The target was the cell division protein SepF from Candidatus Lokiarchaeota archaeon.

Target sequence: MKITAEEKQVNPPVYIRKLELQDQRDLKHISENLAKNRILFVQTRLFFEQHQHDLITLKNTMNKLKQICMRHGGSVGRIGDDILVLTPNDQIKLY

Starting nanobody, numbered sequentially along the chain: DVQLVESGGGLVQPGGSLRLSCAASESTIAGSIMAWYRQGPGEQRELVAVIMPSGGAAYADSVKGRFTISRDNAKNMVYLLMSNLRPEDTAVYYCNRFFQDPWGQGTQVTVSS

Predicted starting complex, target first:
Amino acid sequence: MKITAEEKQVNPPVYIRKLELQDQRDLKHISENLAKNRILFVQTRLFFEQHQHDLITLKNTMNKLKQICMRHGGSVGRIGDDILVLTPNDQIKLY
Amino acid sequence: DVQLVESGGGLVQPGGSLRLSCAASESTIAGSIMAWYRQGPGEQRELVAVIMPSGGAAYADSVKGRFTISRDNAKNMVYLLMSNLRPEDTAVYYCNRFFQDPWGQGTQVTVSS
């Protein structure tokens, strides 16, 4: 009989979730979703509109976001003008 | 990726002015947040200024009041007007979409006393 747990070991589904970045509290939510092994599409328009004259906040928030991805082994990419793609581990690669 | 070409650098005296240009080809940058960065000798690359699609702008403290970032969406251009230049502003200046790699070759600005 070849139906065993090892033969039924398949890759679990990888979910994709859209999130919005408005302020730094959203970084915790982003980190929690990456910890659940999800690919995230993060809308950044409101964040940039709200902080458009505050270079320090723009820079620090983006750097924290990169650090969060790196802690999980993931990467950050861009789709279009205002969507960031975050991967949750080192097995999902961005080019 | 959008090809971005920086130009307008050169040798200037302290207190002088330069205007850097960033020309985009292949794709429009009108909807993008654009940025100027610089890297001085032996230094890490630093963010100098950003400009929103709407024209809102932000600056590093080291250049605030001396540099002005602007854009011309119809021409697909971004500019950095640098005034009252100091030797510390000597660097290669790069234009890019904010938060994006890879980088172009940049344009050298040298401020010598």

All structures and effects on binding described here were predicted by computer, not measured.

Candidate 1 placed glutamate instead of Gly56 in CDR2, which grazed target Gln52 and His53, and leucine instead of Phe98 in CDR3, which rested against target Phe48, Leu58 and Met62. The pair was predicted to be severely damaging, and the starting design remained the reference. No reliable pose emerged. Leucine may have underfilled that hydrophobic patch, but the glutamate could also have been responsible.

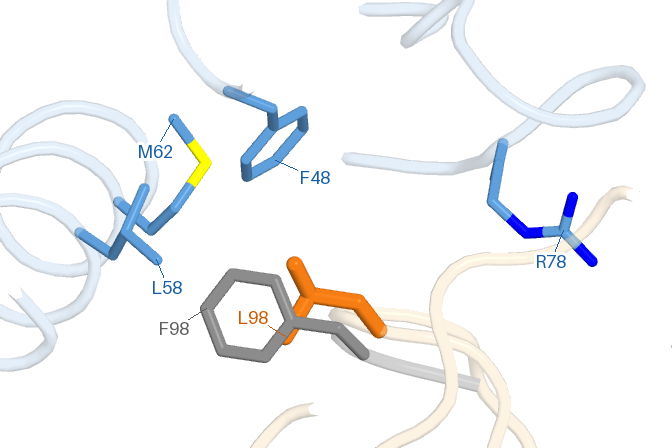
Leucine in place of Phe98 near target Phe48, Leu58, Met62 and Arg78, with the old side chain gray, the new one orange and the target's residues blue. Throughout, dashed lines are the polar contacts of just the one model drawn; a bond that most other predictions lack is treated as absent in the text.

Candidate 2 had arginine in place of Ile33 (CDR1), valine in place of Ala58 and arginine in place of Tyr59 (both CDR2). Ile33 had touched target Phe48, Ala58 had met target His53 and Leu55, and Tyr59 had skimmed that same leucine. Predicted affinity fell. Arg33 added a salt bridge to target Asp82 and a hydrogen bond to the Asp81 backbone, but binder Met52 left target Phe48 and binder Ala57 lost its backbone hydrogen bond to target His53. A disturbed CDR2 may have outweighed the polar gains.

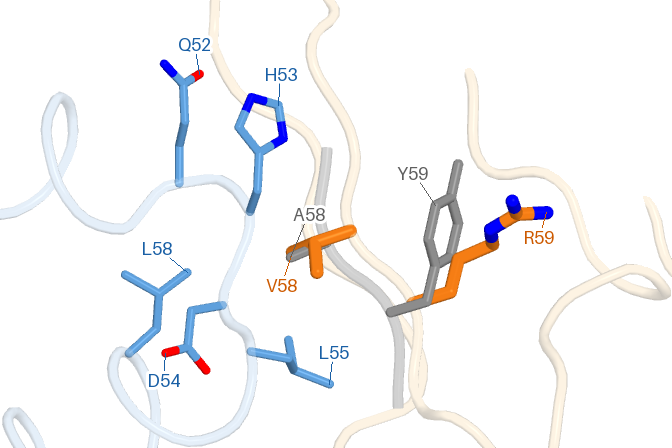
Valine in place of Ala58 and arginine in place of Tyr59, by target residues Gln52 to Leu55 and Leu58.

In candidate 3, tryptophan replaced both Met52 in CDR2, which lay against target Phe48 and Gln52, and Phe99 in CDR3, which contacted target Met62, Lys66, Val76 and Leu84. This was a far poorer predicted binder. The model could not place it with confidence, perhaps because one or both large rings lacked room.

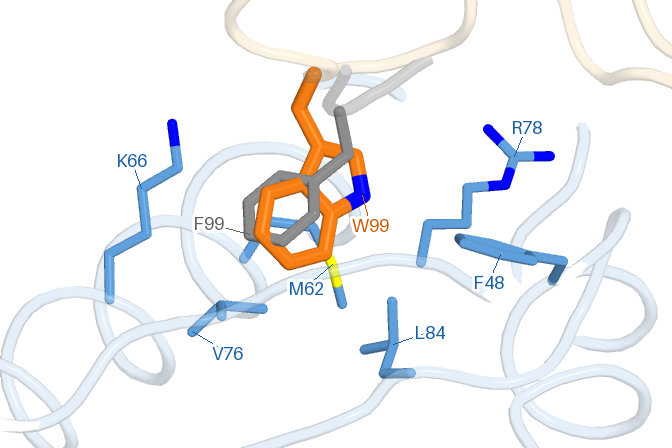
Tryptophan in place of Phe99, among target Met62, Lys66, Val76 and Leu84.

Candidate 4 put arginine in place of Ser32 (CDR1) and Gln100 (CDR3), which had hydrogen-bonded to target Asp81 and Arg78, respectively. Predicted affinity fell steeply, and no dependable complex formed. Repulsion between the new Arg100 and target Arg78 was one possible cause.

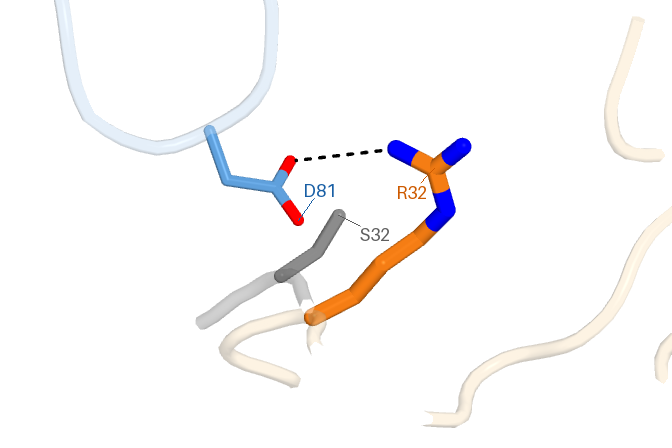
Arginine in place of Ser32, beside target Asp81.

Candidate 5 carried threonine in place of Ser32, the partner of target Asp81; asparagine in place of Val50 (CDR2), which leaned on target Leu55; and alanine in place of Gly56, near target Gln52 and His53. The set was predicted to be highly damaging and left the pose uncertain. A polar amide may have suited the target's leucine poorly, though no edit was isolated.

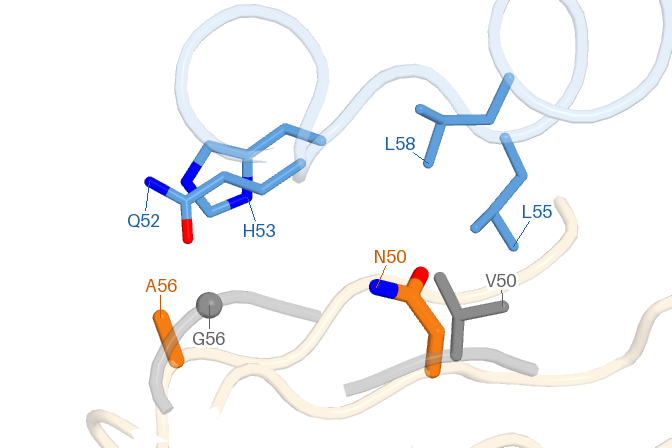
Asparagine in place of Val50 and alanine in place of Gly56, with target Gln52, His53, Leu55 and Leu58.

Candidate 6 combined tyrosine in place of Ile33, next to target Phe48, with tryptophan in place of Phe99, which sat between the helix bearing target Met62 and the strands bearing Val76 and Leu84. It was a much poorer predicted binder, with no convincing pose. Both candidates containing Trp99 had now fared this way, suggesting limited space there.

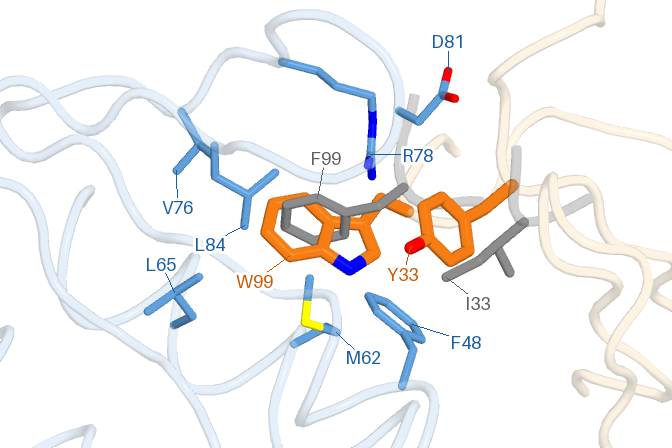
Tryptophan in place of Phe99 and tyrosine in place of Ile33, with target Phe48, Met62, Val76 and Leu84.

Candidate 7 had valine in place of Ile33, alanine in place of Gly56 and valine in place of Gln100. The old residues had touched target Phe48, brushed target Gln52 and His53, and hydrogen-bonded to target Arg78, respectively. Predicted affinity rose, and this became the reference. Val33 kept its contact, Ala56 settled against target Gln52, and Val100 found no stable partner. The added methyl group at 56 may have helped, and the glutamine's hydrogen bond appeared dispensable.

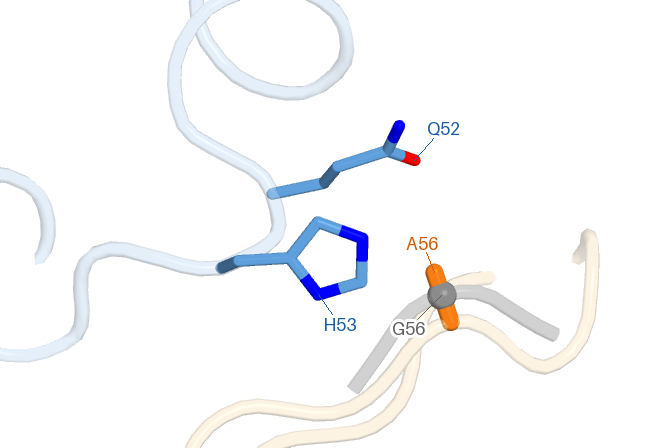
Alanine in place of Gly56, beside target Gln52 and His53.

Candidate 8 introduced asparagine in place of Gly31 (CDR1) and glutamate in place of Ser32, which had respectively grazed and hydrogen-bonded to target Asp81, plus phenylalanine in place of Met52, against target Phe48 and Gln52. The edits were predicted to be very damaging. No trustworthy pose remained; setting a negative charge beside the target's aspartate was a plausible contributor.

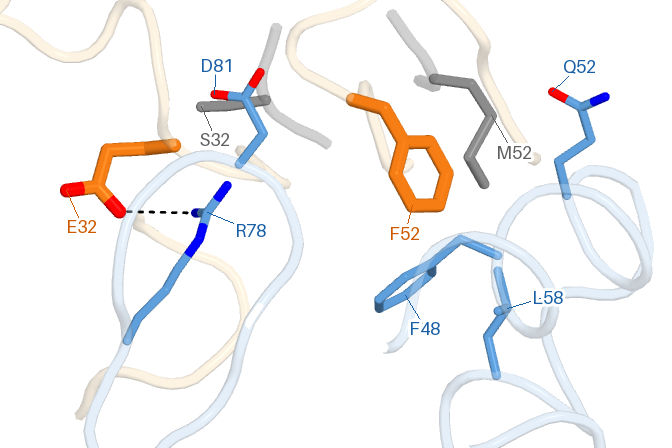
Phenylalanine in place of Met52 and glutamate in place of Ser32, with target Phe48, Gln52 and Asp81.

Candidate 9 had glutamine in place of Gly31, near target Asp81; isoleucine in place of Val33, on target Phe48; and glycine in place of Ala57 (CDR2), whose backbone bonded to target His53. It was a poorer predicted binder. Gln31 reached the aspartate and Ile33 kept the phenylalanine, but the His53 bond vanished, and binder Phe99 traded target Lys66 and Val76 for Phe48. Glycine's flexibility may have loosened CDR2.

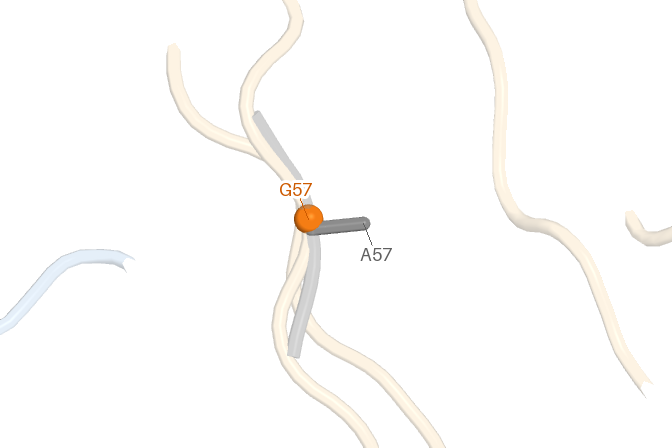
Glycine in place of Ala57, with no target residue close enough to be drawn.

Candidate 10 put phenylalanine in place of Ser54 (CDR2), at the fringe of target Gln52, and tyrosine in place of Phe99. In the reference, Phe99 contacted target Met62, Leu65, Lys66, Val76 and Leu84, and its backbone hydrogen-bonded to Lys66. Predicted affinity dropped. Phe54 made no lasting contact, while Tyr99 kept only target Met62 and gained a hydrogen bond to Asn63. Its hydroxyl may have drawn the ring away from the hydrophobic site.

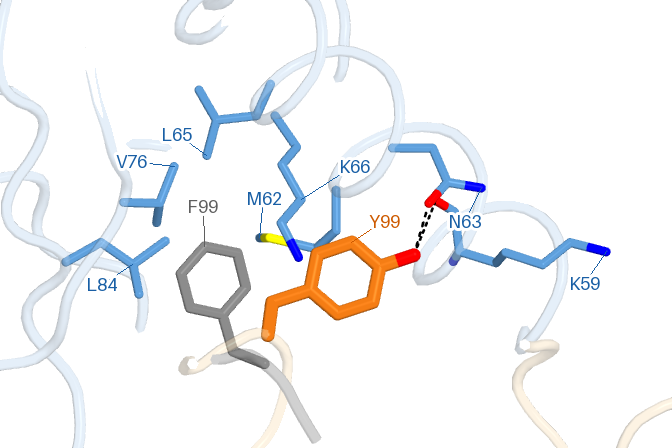
Tyrosine in place of Phe99, with target Met62, Asn63, Lys66, Val76 and Leu84.

Candidate 11 had lysine in place of Val50, on target Leu55; tyrosine in place of Arg97 (CDR3), which lay against target Arg78 despite their like charges; and serine in place of Phe99, in the site around target Met62. Predicted affinity fell sharply, and the pose was unresolved. Charged or polar groups at 50 and 99 probably matched their hydrophobic surroundings badly.

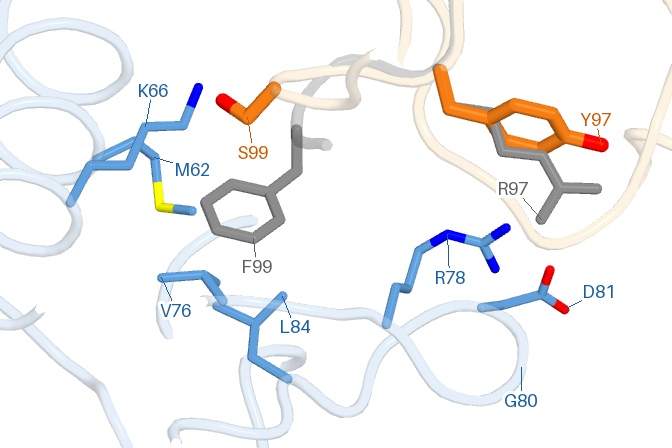
Serine in place of Phe99 and tyrosine in place of Arg97, overlaid on the reference pose near target Met62, Val76, Arg78 and Leu84.

Candidate 12 paired proline in place of Phe99, which spanned target Met62, Leu65, Lys66, Val76 and Leu84, with alanine in place of Val100, which had no stable partner. The pair was predicted to be advantageous and was carried forward as the reference. Pro99 retained target Met62 and Leu84 and made a backbone hydrogen bond to Arg78, which Ala100 only brushed. Binder Asp101 gained a salt bridge to that arginine, and Val50 reached target Leu58. Proline may have stiffened CDR3 in a useful shape while remaining nonpolar.

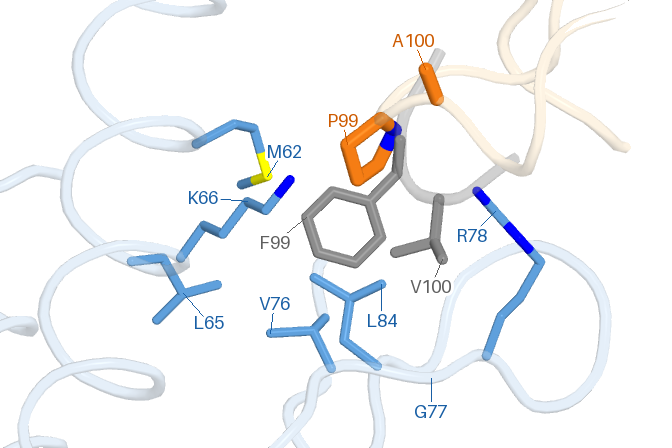
Proline in place of Phe99 and alanine in place of Val100, with target Met62, Lys66, Arg78 and Leu84.

Candidate 13 had tyrosine in place of Ser32, bonded to target Asp81, and methionine in place of Phe98, on target Phe48, Leu58 and Met62. It was a far poorer predicted binder and could not be positioned reliably. As in candidate 1, losing the ring at 98 may have mattered, although tyrosine could also have crowded the aspartate.

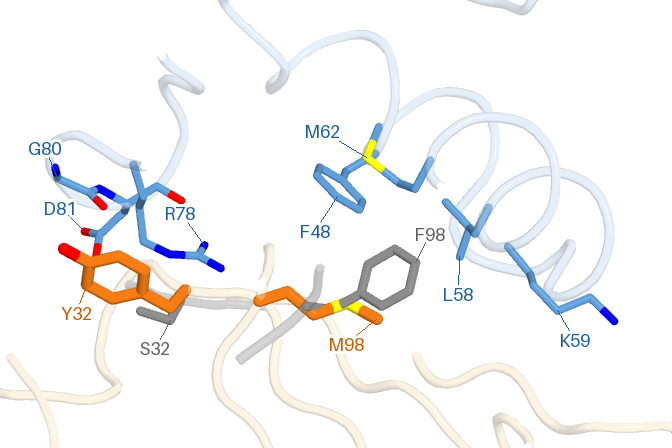
Methionine in place of Phe98 and tyrosine in place of Ser32, overlaid on the reference pose near target Phe48, Leu58, Met62 and Asp81.

Candidate 14 placed methionine instead of Val33, on target Phe48; glutamine instead of Ala58, on target His53 and Leu55; and tryptophan instead of Arg97, on target Arg78. The combination was predicted to be strongly damaging. Each new residue kept those partners, and CDR3 gained contacts with target Lys66, Gly77 and Arg78. However, binder Ser32 lost target Asp81, Val50 lost target Leu58 and Met52 lost target Phe48. The extra bulk may have pushed CDR1 and CDR2 out of position.

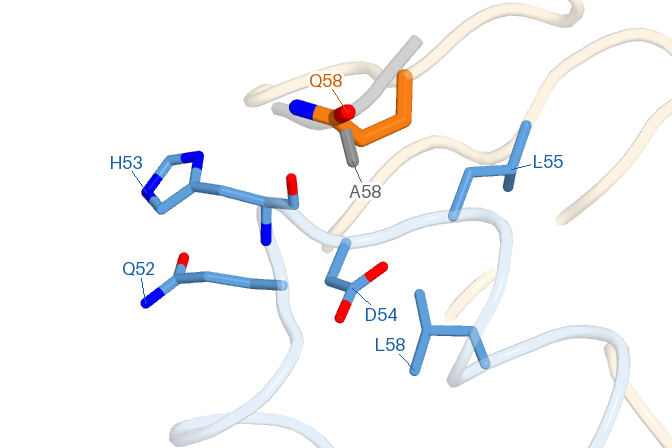
Glutamine in place of Ala58, by target residues Gln52 to Leu55 and Leu58.

Candidate 15 had isoleucine in place of Tyr59, which skimmed target Leu55, valine in place of Ala100, which brushed target Arg78, and glycine in place of Asp101 (CDR3), that arginine's salt-bridge partner. It was a better predicted binder and became the reference. Ile59 stayed peripheral and the salt bridge disappeared, but Val100 nestled against target Val76 and Arg78. The backbones of binder Arg97 and Phe98 now hydrogen-bonded to target Arg78, while that of Pro99 switched to target Lys66. Glycine may have let CDR3 lie closer along the target's strand.

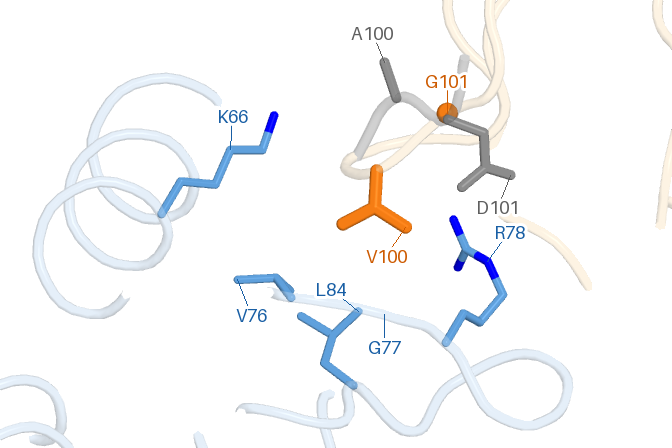
Valine in place of Ala100 and glycine in place of Asp101, with target Lys66, Val76, Gly77 and Arg78.

Candidate 16 put arginine in place of Ser32, bonded to target Asp81, and aspartate in place of Ala56, against target Gln52. Predicted affinity fell. Yet Arg32 formed a salt bridge with Asp81, Asp56 touched both Gln52 and His53, and binder Val100 reached target Lys66. These contacts did not explain the decline.

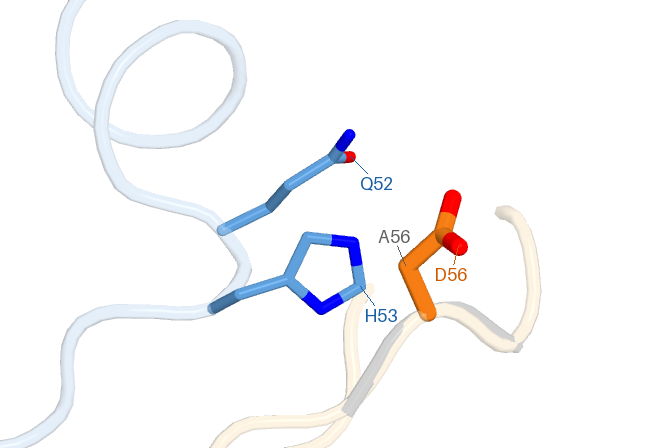
Aspartate in place of Ala56, beside target Gln52 and His53.

Candidate 17 carried asparagine in place of Gly31, near target Asp81; lysine in place of Ala56, on target Gln52; and phenylalanine in place of Pro99, which touched target Met62 and Leu84 and bonded to Lys66 through its backbone. It was a much poorer predicted binder. Asn31 met the aspartate and Lys56 kept the glutamine. Phe99 touched all of proline's partners but lacked the hydrogen bond, so the reshaped CDR3 may have depended on proline.

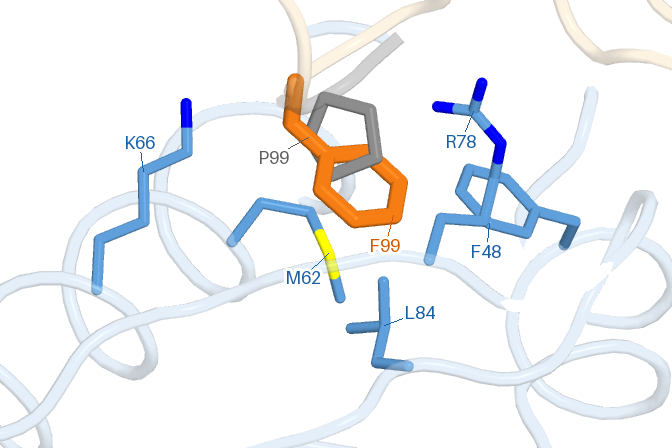
Phenylalanine in place of Pro99, with target Phe48, Met62, Lys66, Arg78 and Leu84.

Candidate 18 again had asparagine in place of Gly31, near target Asp81, and phenylalanine in place of Pro99, on target Met62 and Leu84, now with glutamine in place of Val100, on target Val76 and Arg78. Predicted affinity fell heavily. Gln100 hydrogen-bonded to the Val76 backbone, but valine's packing was gone, as were the backbone bonds from binder 97 to target Arg78 and from 99 to Lys66. Since Asn31 and Phe99 recurred together, either could have driven both declines.

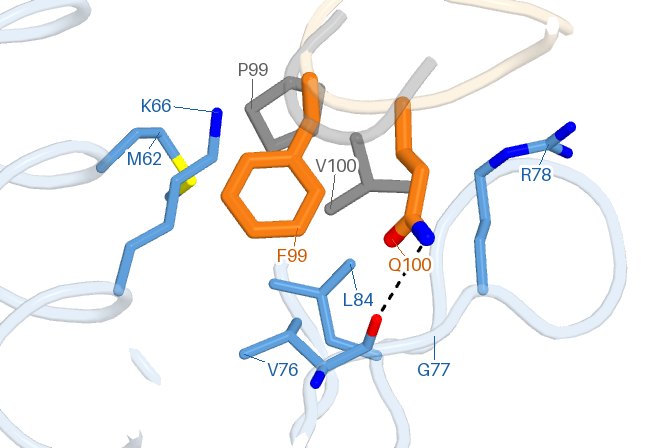
Phenylalanine in place of Pro99 and glutamine in place of Val100, with target Met62, Lys66, Val76, Arg78 and Leu84.

Candidate 19 had alanine in place of Gly31, near target Asp81; lysine in place of Pro99, on target Met62 and Leu84; and proline in place of Val100, on target Val76 and Arg78. The edits were predicted to be severely damaging, and no credible pose was found. Lysine may have been unwelcome in a hydrophobic site flanked by positive charges, and moving the proline may have distorted the loop.

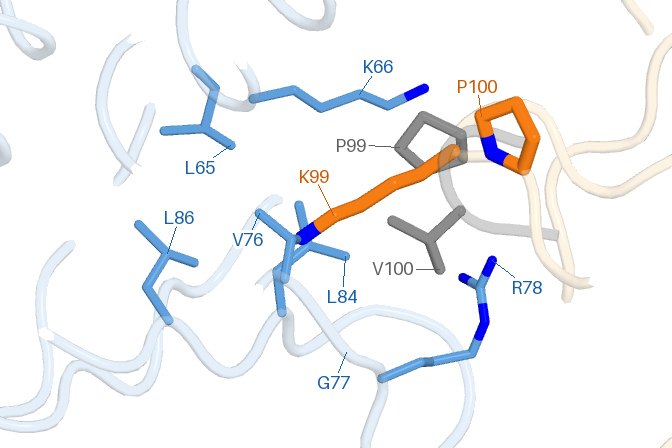
Lysine in place of Pro99 and proline in place of Val100, overlaid on the reference pose near target Lys66, Val76, Arg78 and Leu84.

Candidate 15 was the best overall, a far better predicted binder than the starting design, with a confidently modelled interface. It differed from the start by Val33, Ala56, Ile59, Pro99, Val100 and Gly101.

Final sequence: DVQLVESGGGLVQPGGSLRLSCAASESTIAGSVMAWYRQGPGEQRELVAVIMPSGAAAIADSVKGRFTISRDNAKNMVYLLMSNLRPEDTAVYYCNRFPVGPWGQGTQVTVSS

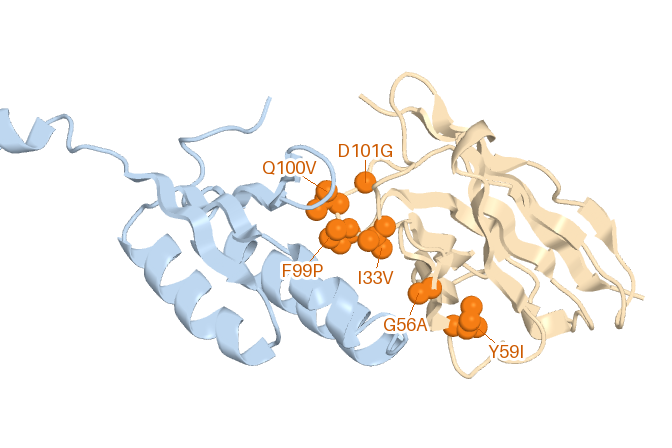
The final complex, with the target pale blue, the binder pale orange and the side chains that differ from the start as orange spheres.

The predictions favored nonpolar cover for the target's helical surface. Binder Phe98 lay on target Phe48, Leu58 and Met62, with Val33 and Met52 also meeting Phe48. Framework Leu47 and CDR2's Val50 and Ala58 gathered around target Leu55. Along the target's strands, the preferred CDR3 had compact Pro99 on Met62 and Leu84, Val100 on Val76 and Arg78, and a flexible Gly101, with backbone hydrogen bonds to target Arg78 and Lys66. At the target's loops, small binder residues did best: Gly31 and Ser32 by Asp81, and Ala56 and Ala57 by Gln52 and His53.

The predictions disfavored bulkier residues at binder positions 31 to 33, 52 and 58, polar ones at 50, charges at 56, loss of the ring at 98, and large or polar side chains at 99. Because every candidate combined edits, these were patterns rather than isolated effects. Added salt bridges did not ensure higher predicted affinity, which tended to follow close packing and preserved backbone hydrogen bonds.